# Designing a minibinder against a Virgibacillus MaoC/PaaZ domain

A binder for this site on the MaoC/PaaZ C-terminal domain-containing protein from Virgibacillus faces mixed chemistry. Aromatic and aliphatic side chains lie exposed on the target's strands, with charged residues close by. The problem is to cover the nonpolar surface without taking water from charges that then have no partner.

Target sequence: MKFHEFTVDDTFFTDEVHMTKEKIIEFAQAYDPQFLHTDEEAAKEGPYGSITASSFHVLIAVWSEFIKMDILGEDSRGSLGVDKIQWQGPVRPGDTLTGIFKVINIKEITDKTRGIVSLEATILNQRGQEVVKGKIEVFAAV

Starting minibinder, 69 residues: SEASERRRELGFVTKEDVDELIASLRQHVAAENGGTYDPNSPDGQRLKRLYERLYSYAERKEAEEAAAQ

The predicted pose of the binder on its target:
Amino acid sequence: MKFHEFTVDDTFFTDEVHMTKEKIIEFAQAYDPQFLHTDEEAAKEGPYGSITASSFHVLIAVWSEFIKMDILGEDSRGSLGVDKIQWQGPVRPGDTLTGIFKVINIKEITDKTRGIVSLEATILNQRGQEVVKGKIEVFAAV
Amino acid sequence: SEASERRRELGFVTKEDVDELIASLRQHVAAENGGTYDPNSPDGQRLKRLYERLYSYAERKEAEEAAAQ
């Protein structure tokens, strides 16, 4: 989609992501090696009573499903940033995640080759609980 | 209209998509509670609020498409 094809409140649902224990540990060992995410025995005594996924893993796994929808595709012109990311709840082995991406703002810039599309990202578990919420700003070609 | 058709082709959420997501979440909640879904439980109230919010987005977009015809 080109910049001018977006309107505020345009909404997209991603495919489900299955958060297996093996994937949680593998990601965390490489990218977020906190004991809460890698050590089942130690995590059992931690604040969540079990191993949990890295919050960055949760964000990236669902973001990947959004990118696979190819909404921007060849019209992508990079990313401006991420703002007000909130880790609102734990993700445990066996949880499934769904992303809801909603256009909350559209901004023309003086560049005129691209514009800013602001996406509200909401990630839900299988009970409909919000585990991550944030704003992701991307550039779309004009 | 062409705008409506293009939005569906690009994967925009419809009222049917909202119904399917909420039905899936309700099924998961029921399965964790021995097959019983209680709409007045905390899970039930959360899914009701989620449904109302998402359905309003889809409903507005469908109304915008109808008005463009």
């Amino acid at each position: 989609m080109k910049f001018h094809e977006f309107t505020v409140d345009d909404t997209f649902f991603t495919d489900e992501v299955h958060m297996t224990k093996e994937k949680i540990i593998e990601f965390a060992q490489a990218y977020d090696p906190q004991f809460l995410h890698t050590d089942e025995e130690a995590a059992k005594e931690g604040p969540y009573g079990s191993i949990t996924a890295s919050s960055f893993h949760v964000l990236i796994a669902v973001w990947s499903e959004f990118i696979k929808m190819d909404i921007l595709g060849e019209d992508s012109r990079g990313s401006l940033g991420v703002d007000k990311i909130q880790w609102q709840g734990p993700v445990r082995p066996g949880d499934t995640l769904t992303g809801i991406f909603k256009v909350i703002n559209i901004k023309e810039i003086t560049d005129k080759t691209r514009g800013i599309v602001s996406l509200e990202a909401t990630i839900l578990n299988q009970r409909g609980q919000e585990v991550v919420k944030g704003k992701i700003e991307v550039f779309a070609a004009v | 209209s062409e705008a409506s058709e293009r939005r569906r082709e690009l994967g925009f959420v419809t009222k049917e998509d909202v119904d399917e997501l909420i039905a899936s979440l309700r099924q998961h909640v029921a399965a964790e509670n021995g097959g019983t879904y209680d709409p007045n439980s905390p899970d039930g109230q959360r899914l009701k609020r989620l449904y109302e919010r998402l359905y309003s987005y889809a409903e507005r977009k469908e109304a915008e498409e109808a008005a463009a015809q």

All structures and binding effects described here are computed, and nothing has been measured. Each candidate adds mutations to the running best, initially the starting design. Mutated positions always belong to the binder.

## The binder's first loop and its charged flanks

The first candidate changes F to N at position 12 and D to Q at position 43. Binder F12, in a loop, rests against target M1, D10 and F12, while D43 in helix 3 forms a salt bridge with target R127. The pair is predicted to destabilize the complex. N12 keeps touching target F12 and hydrogen-bonds to target D10 and the T11 backbone, but Q43 has no steady partner, the pose shifts, and binder V29 leaves R127. The lost charge pair may outweigh the new bonds.

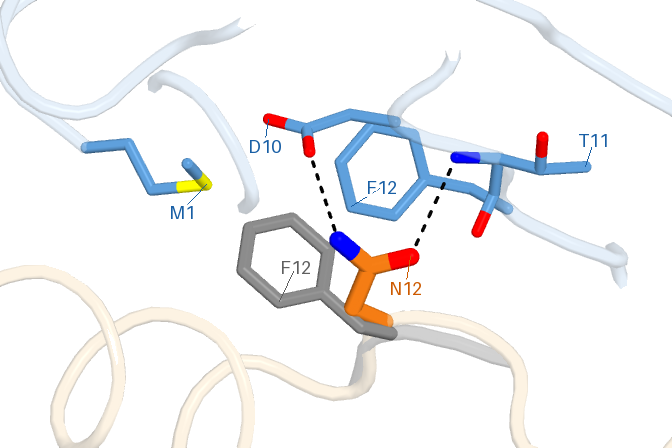
F to N at position 12 near target M1, D10, T11 and F12, with the old side chain gray, the new one orange and target residues blue. Only one of the repeated predictions is pictured each time, with dashes for its possible hydrogen bonds; the text goes by what most predictions agree on, which may be fewer bonds.

The next changes F to V at position 12, removing the same ring, and E to D at position 32, where the helix 2 glutamate lies against target R127 and pairs with its charge. This is predicted to stabilize the complex and becomes the running best. V12 touches target F12 and D32 keeps the salt bridge, although binder Y57 loses its hydrogen bond to target K102. Shorter side chains may fit more easily, but neither mutation can be credited alone.

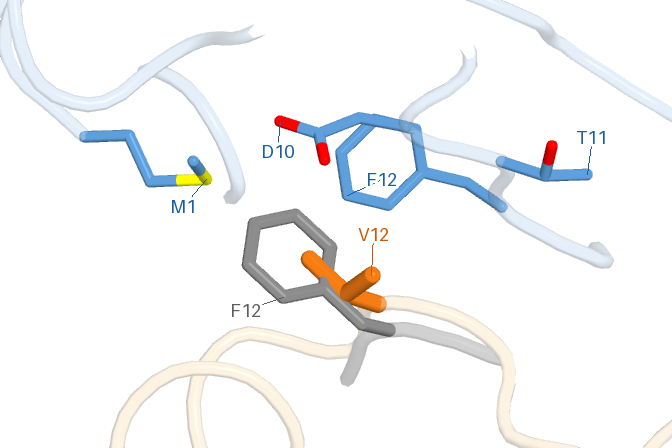
F to V at position 12, beside target M1, D10, T11 and F12.

R to Y at position 7 comes with V to L at position 12. R7, in helix 1, pairs with target D10 and hydrogen-bonds to target T7 and the E5 backbone; V12 touches target F12. The prediction is a less stable complex. L12 adds contact with target D10, but Y7 holds nothing steadily, so the missing arginine network is the likely cost.

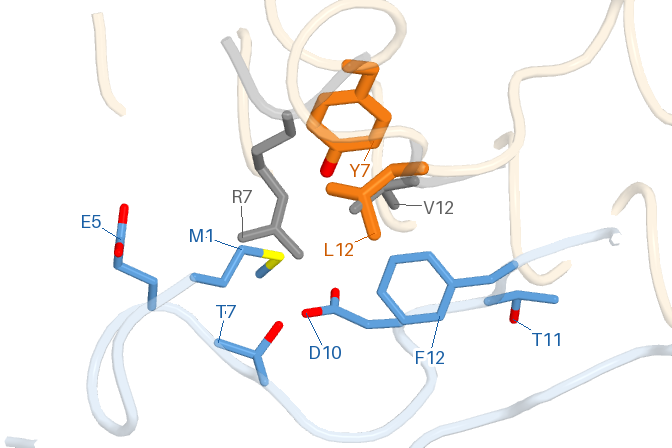
R to Y at position 7 and V to L at position 12, with target E5, T7, D10 and F12.

## Helix 3 and the target's charged residues

Another candidate changes R to L at position 60 and K to R at position 61. R60 pairs with target D9, while K61 touches D9, pairs with target D10 and hydrogen-bonds to target T7 and the V8 backbone. Together they are predicted to destabilize the complex. L60 only grazes D9, and R61 keeps the salt bridge without the hydrogen bonds. Lysine's compact ammonium group may suit this spot better.

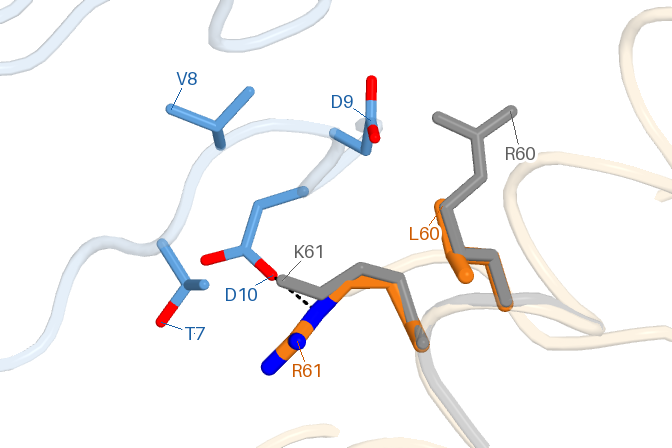
R to L at position 60 and K to R at position 61, with target T7, V8, D9 and D10.

R to L at position 6 accompanies R to K at position 46. R6 pairs with target E5. R46 lies against target Q129 and hydrogen-bonds to the backbone of target R127, despite their like charges. A large destabilization is predicted. L6 has no lasting contact, K46 merely brushes Q129, and binder L50 leaves target L124, though Y57 regains its bond to target K102. Lysine may lack the reach for the backbone bond.

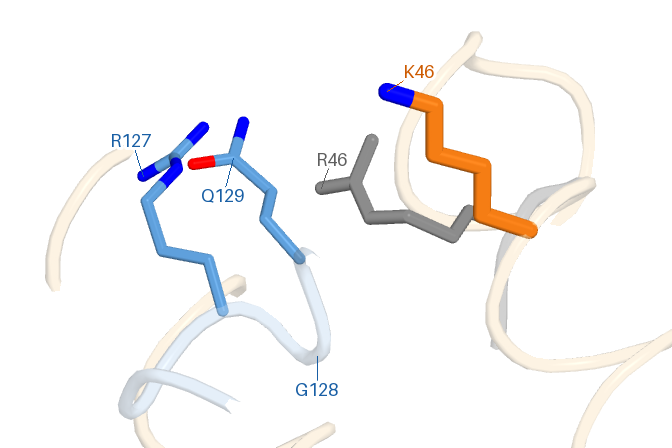
R to K at position 46, facing target R127, G128 and Q129.

R to K at position 46 is then combined with L to Q at position 50, whose leucine rests on target L124. These mutations are predicted to destabilize the complex greatly. Q50 still meets L124, while K46 again loses the backbone bond. The shared mutation points to R46 as important, although it is never changed alone.

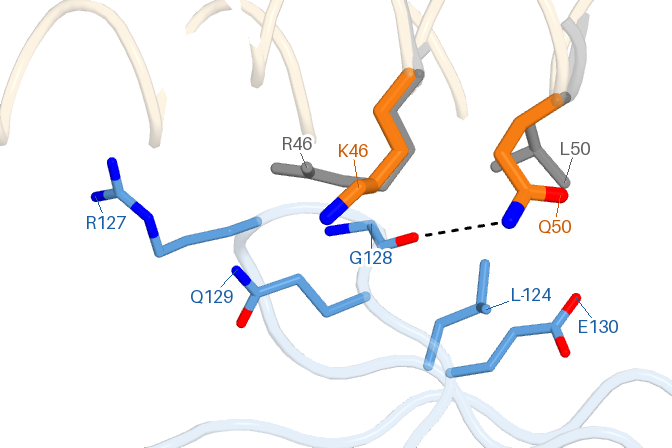
R to K at position 46 and L to Q at position 50, with target L124, R127 and Q129.

## Helix 1 and the target's N-terminus

Helix 1 receives R to E at position 6 and L to M at position 10, whose old side chains meet target E5 and M1 respectively. Predicted stability is about the same, and the running best stays. E6 loses the salt bridge and M10 still touches M1. That bridge appears dispensable, perhaps because water competes for it.

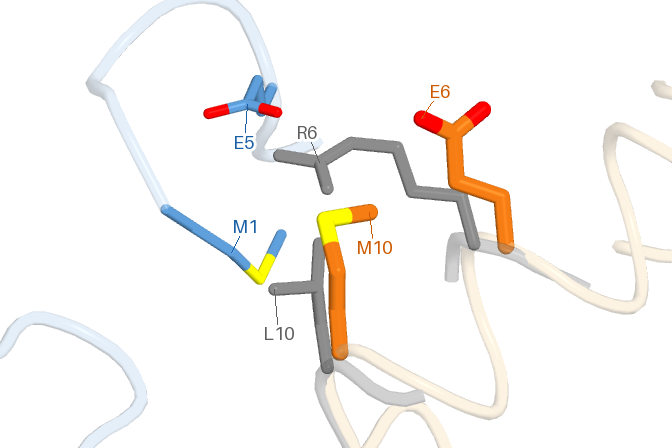
R to E at position 6 and L to M at position 10, near target M1 and E5.

L to Y at position 10, beside target M1, is paired with R to H at position 60, the partner of target D9. The complex is predicted to be about as stable as before, so neither is kept. Y10 maintains the M1 contact and H60 scarcely reaches D9, suggesting some latitude at both positions.

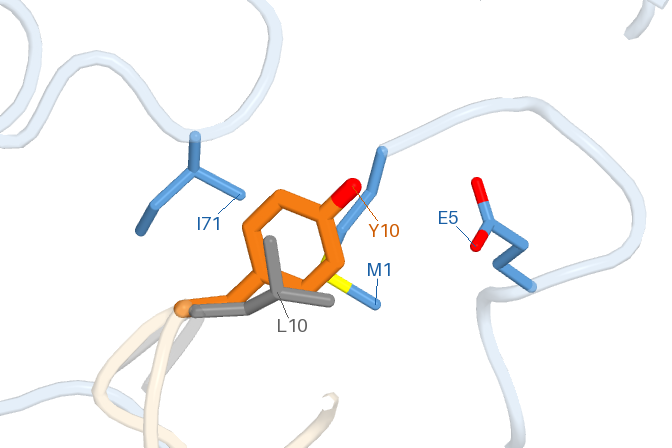
L to Y at position 10, with target M1, E5 and I71.

## Helix 2 and the preceding loop

The next candidate changes V to I at position 29, against target R127, and R to M at position 53, which pairs with target E130. Predicted stability hardly moves, and the running best stands. I29 preserves its contact while M53 has no steady one, so the E130 bridge probably contributes little.

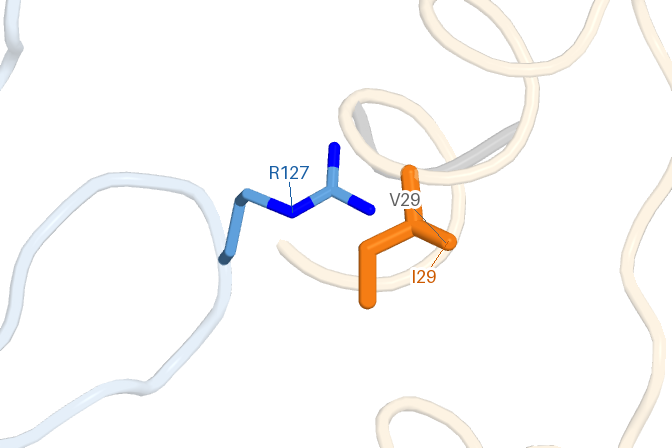
V to I at position 29, next to target R127.

V to S at position 13 comes with D to W at position 32. V13 shares a backbone hydrogen bond with target T11 and nestles against target T11, F12 and F13; D32 pairs with target R127. The mutations are predicted to destabilize the complex severely, leaving no reliable pose. Lost nonpolar packing or a bulky ring in place of the charge could be responsible.

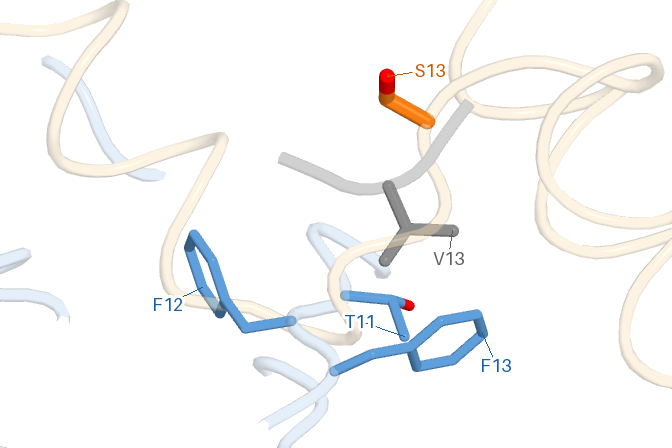
V to S at position 13, laid onto the earlier pose with target T11, F12 and F13.

V to H at position 12 joins L to M at position 25. V12 touches target F12, and L25 covers target Q126 and G128. Destabilization is predicted. H12 keeps its contact, M25 trades Q126 for target L124, and binder V13 loses target F12. Binder L21 and Y57 gain contacts with target T98 and K102, which apparently do not offset the rearranged packing.

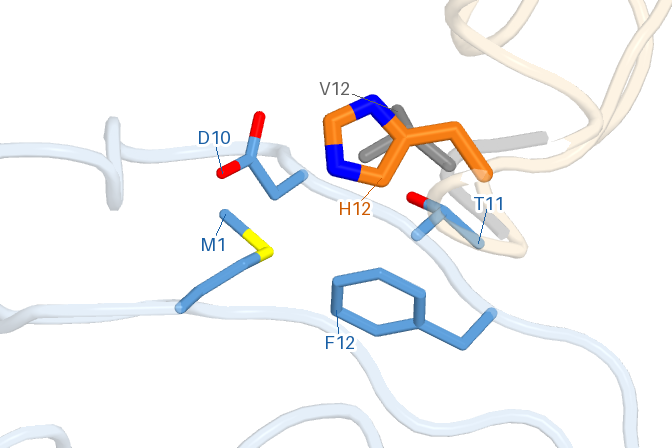
V to H at position 12, among target M1, D10, T11 and F12.

L to R at position 10 and D to Y at position 32 replace partners of target M1 and R127. A far less stable complex is predicted, with no dependable pose from which to read contacts. Both candidates with an aromatic residue at position 32 fare this way, suggesting that a small acid suits R127 better.

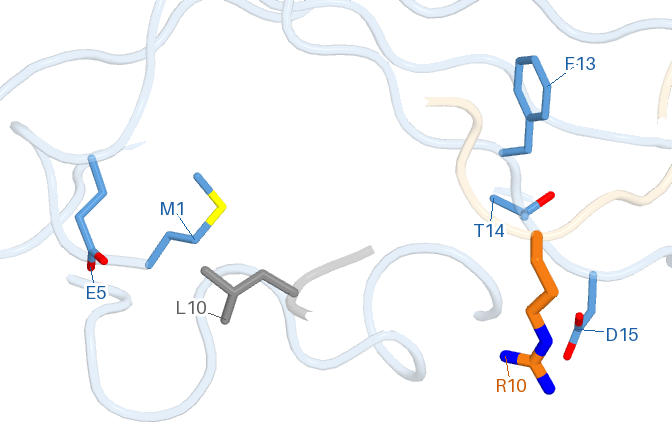
L to R at position 10, laid onto the earlier pose with target M1, E5 and F13.

## The acidic patch facing helix 1

Another candidate changes L to H at position 10 and V to H at position 12, which touch target M1 and F12 respectively. It is predicted to destabilize the complex. H10 has no steady contact, H12 only skims target T11 and F12, and binder R6 and R7 lose their salt bridges. The polar rings may loosen the seating of helix 1.

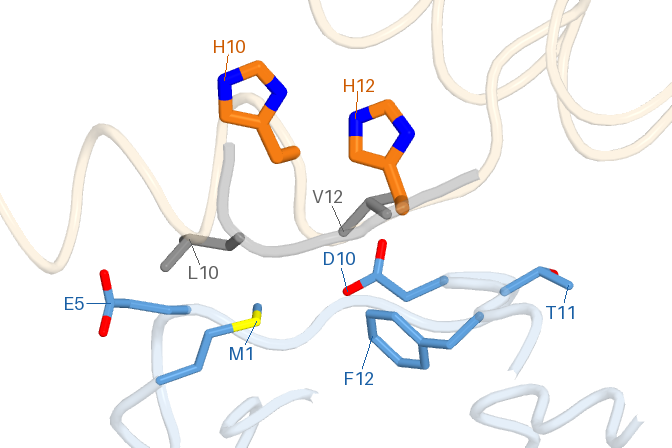
L to H at position 10 and V to H at position 12, with target M1, T11 and F12.

R to D at position 7 replaces the partner of target E5, T7 and D10, while L to Q at position 47 replaces a leucine that grazes target R127 and G128. Computed stability falls. Q47 gains a hydrogen bond to the R127 backbone, but D7 holds nothing. Binder R6 swaps its salt bridge for a backbone bond, and K61 loses its bond to target V8. The acidic patch plausibly repels the aspartate.

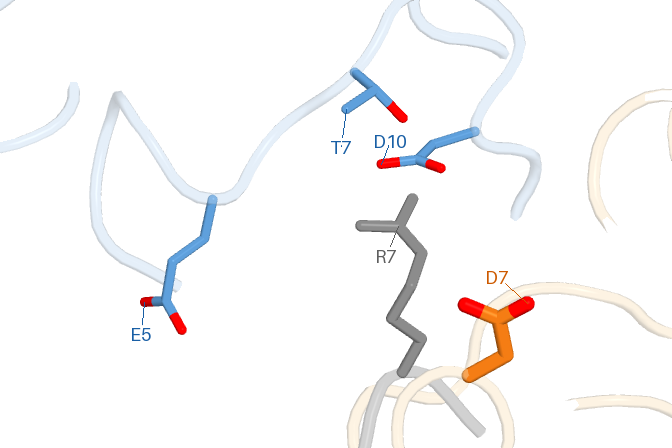
R to D at position 7, facing target E5, T7 and D10.

## The target's strand surface and its borders

D to E at position 32, opposite target R127, is combined with L to F at position 50, on target L124. The pair is predicted to destabilize the complex. E32 keeps the salt bridge and adds packing, and F50 extends to target G128 and E130. These added contacts do not explain the result.

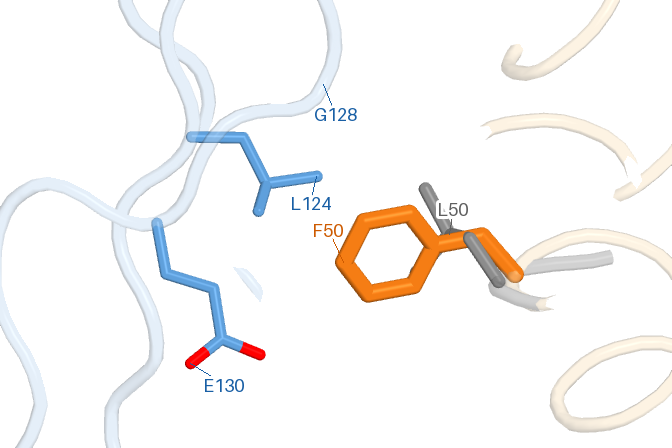
L to F at position 50, with target L124, G128 and E130.

L to A at position 10 and L to Q at position 54 replace leucines lying, respectively, on target M1 and on target F13 and I100. This candidate is predicted to stabilize the complex and becomes the running best. Both new residues keep those partners, while binder Y57 gains contact with target D9 and R53 loses its bridge to target E130. The helices may settle differently, but the contacts give no clear cause.

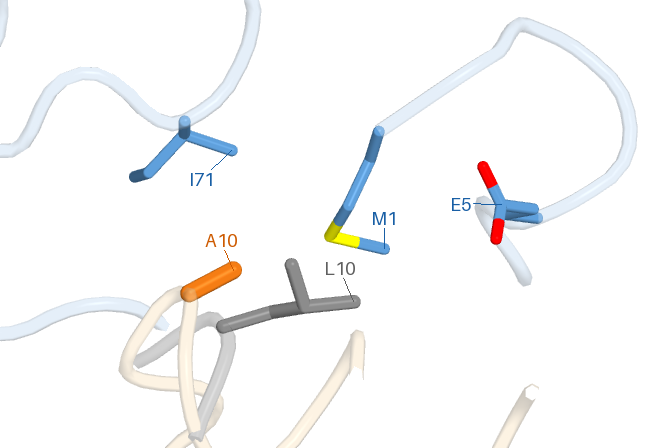
L to A at position 10, near target M1, E5 and I71.

S to H at position 24 comes with R to E at position 60. S24 lightly brushes target E16, and R60 pairs with target D9. Strong destabilization is predicted, and the binder cannot be placed with confidence. Since histidine at position 60 appears tolerated, repulsion from D9 is a likelier cause than the lost bridge alone, though H24 may contribute.

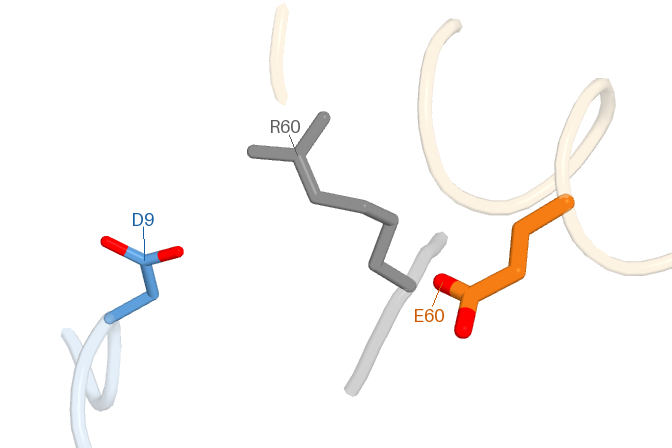
R to E at position 60, laid onto the earlier pose beside target D9.

G to I at position 11 accompanies R to I at position 46. The loop glycine grazes target T11, F12 and M69, while R46 holds target Q129 and the R127 backbone. The mutations are predicted to destabilize the complex greatly, and no trustworthy pose emerges. An isoleucine side chain cannot supply the arginine's hydrogen bond, and replacing glycine may strain the loop.

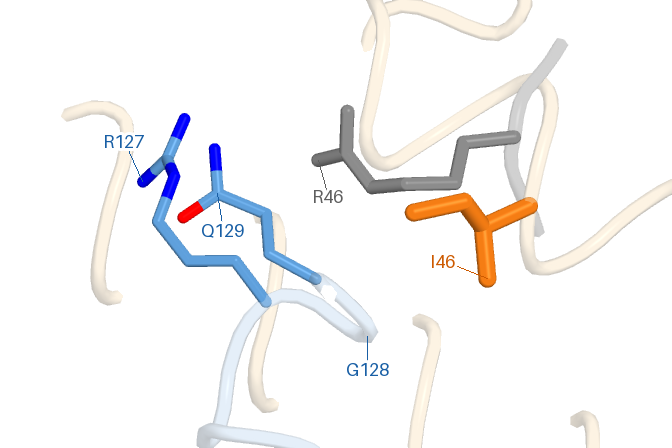
R to I at position 46, laid onto the earlier pose with target R127, G128 and Q129.

## The whole interface

The overall best design is: SEASERRREAGVVTKEDVDELIASLRQHVAADNGGTYDPNSPDGQRLKRLYERQYSYAERKEAEEAAAQ

It carries L to A at position 10, F to V at position 12, E to D at position 32 and L to Q at position 54. Its complex is predicted to be far more stable than the starting one, with a confidently modelled interface.

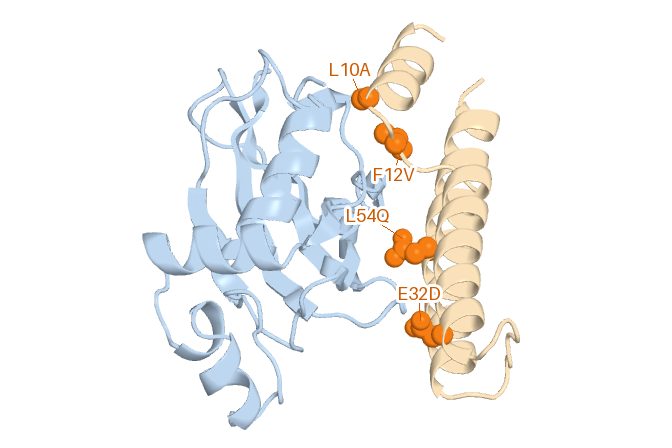
The final complex, with the target pale blue, the binder pale orange and side chains that differ from the start as orange spheres.

The predictions favor a largely nonpolar center, with binder V13 bonded to the target T11 backbone, binder V13, V18 and L21 around target F13, and L50 on target L124. Alanine at position 10, valine at 12 and glutamine at 54 fit alongside. On one flank they favor binder R7 and K61 against target D10. On the other they favor acids at positions 32 and 43 for target R127, with binder R46 reaching its backbone. The salt bridges from positions 6 and 53 look optional.

Because the mutations come in pairs, these individual preferences remain inferences. With that caveat, the predictions favor avoiding acids at positions 7 and 60, aromatic rings at 32, histidine at 12, and replacement of binder R46, even by lysine.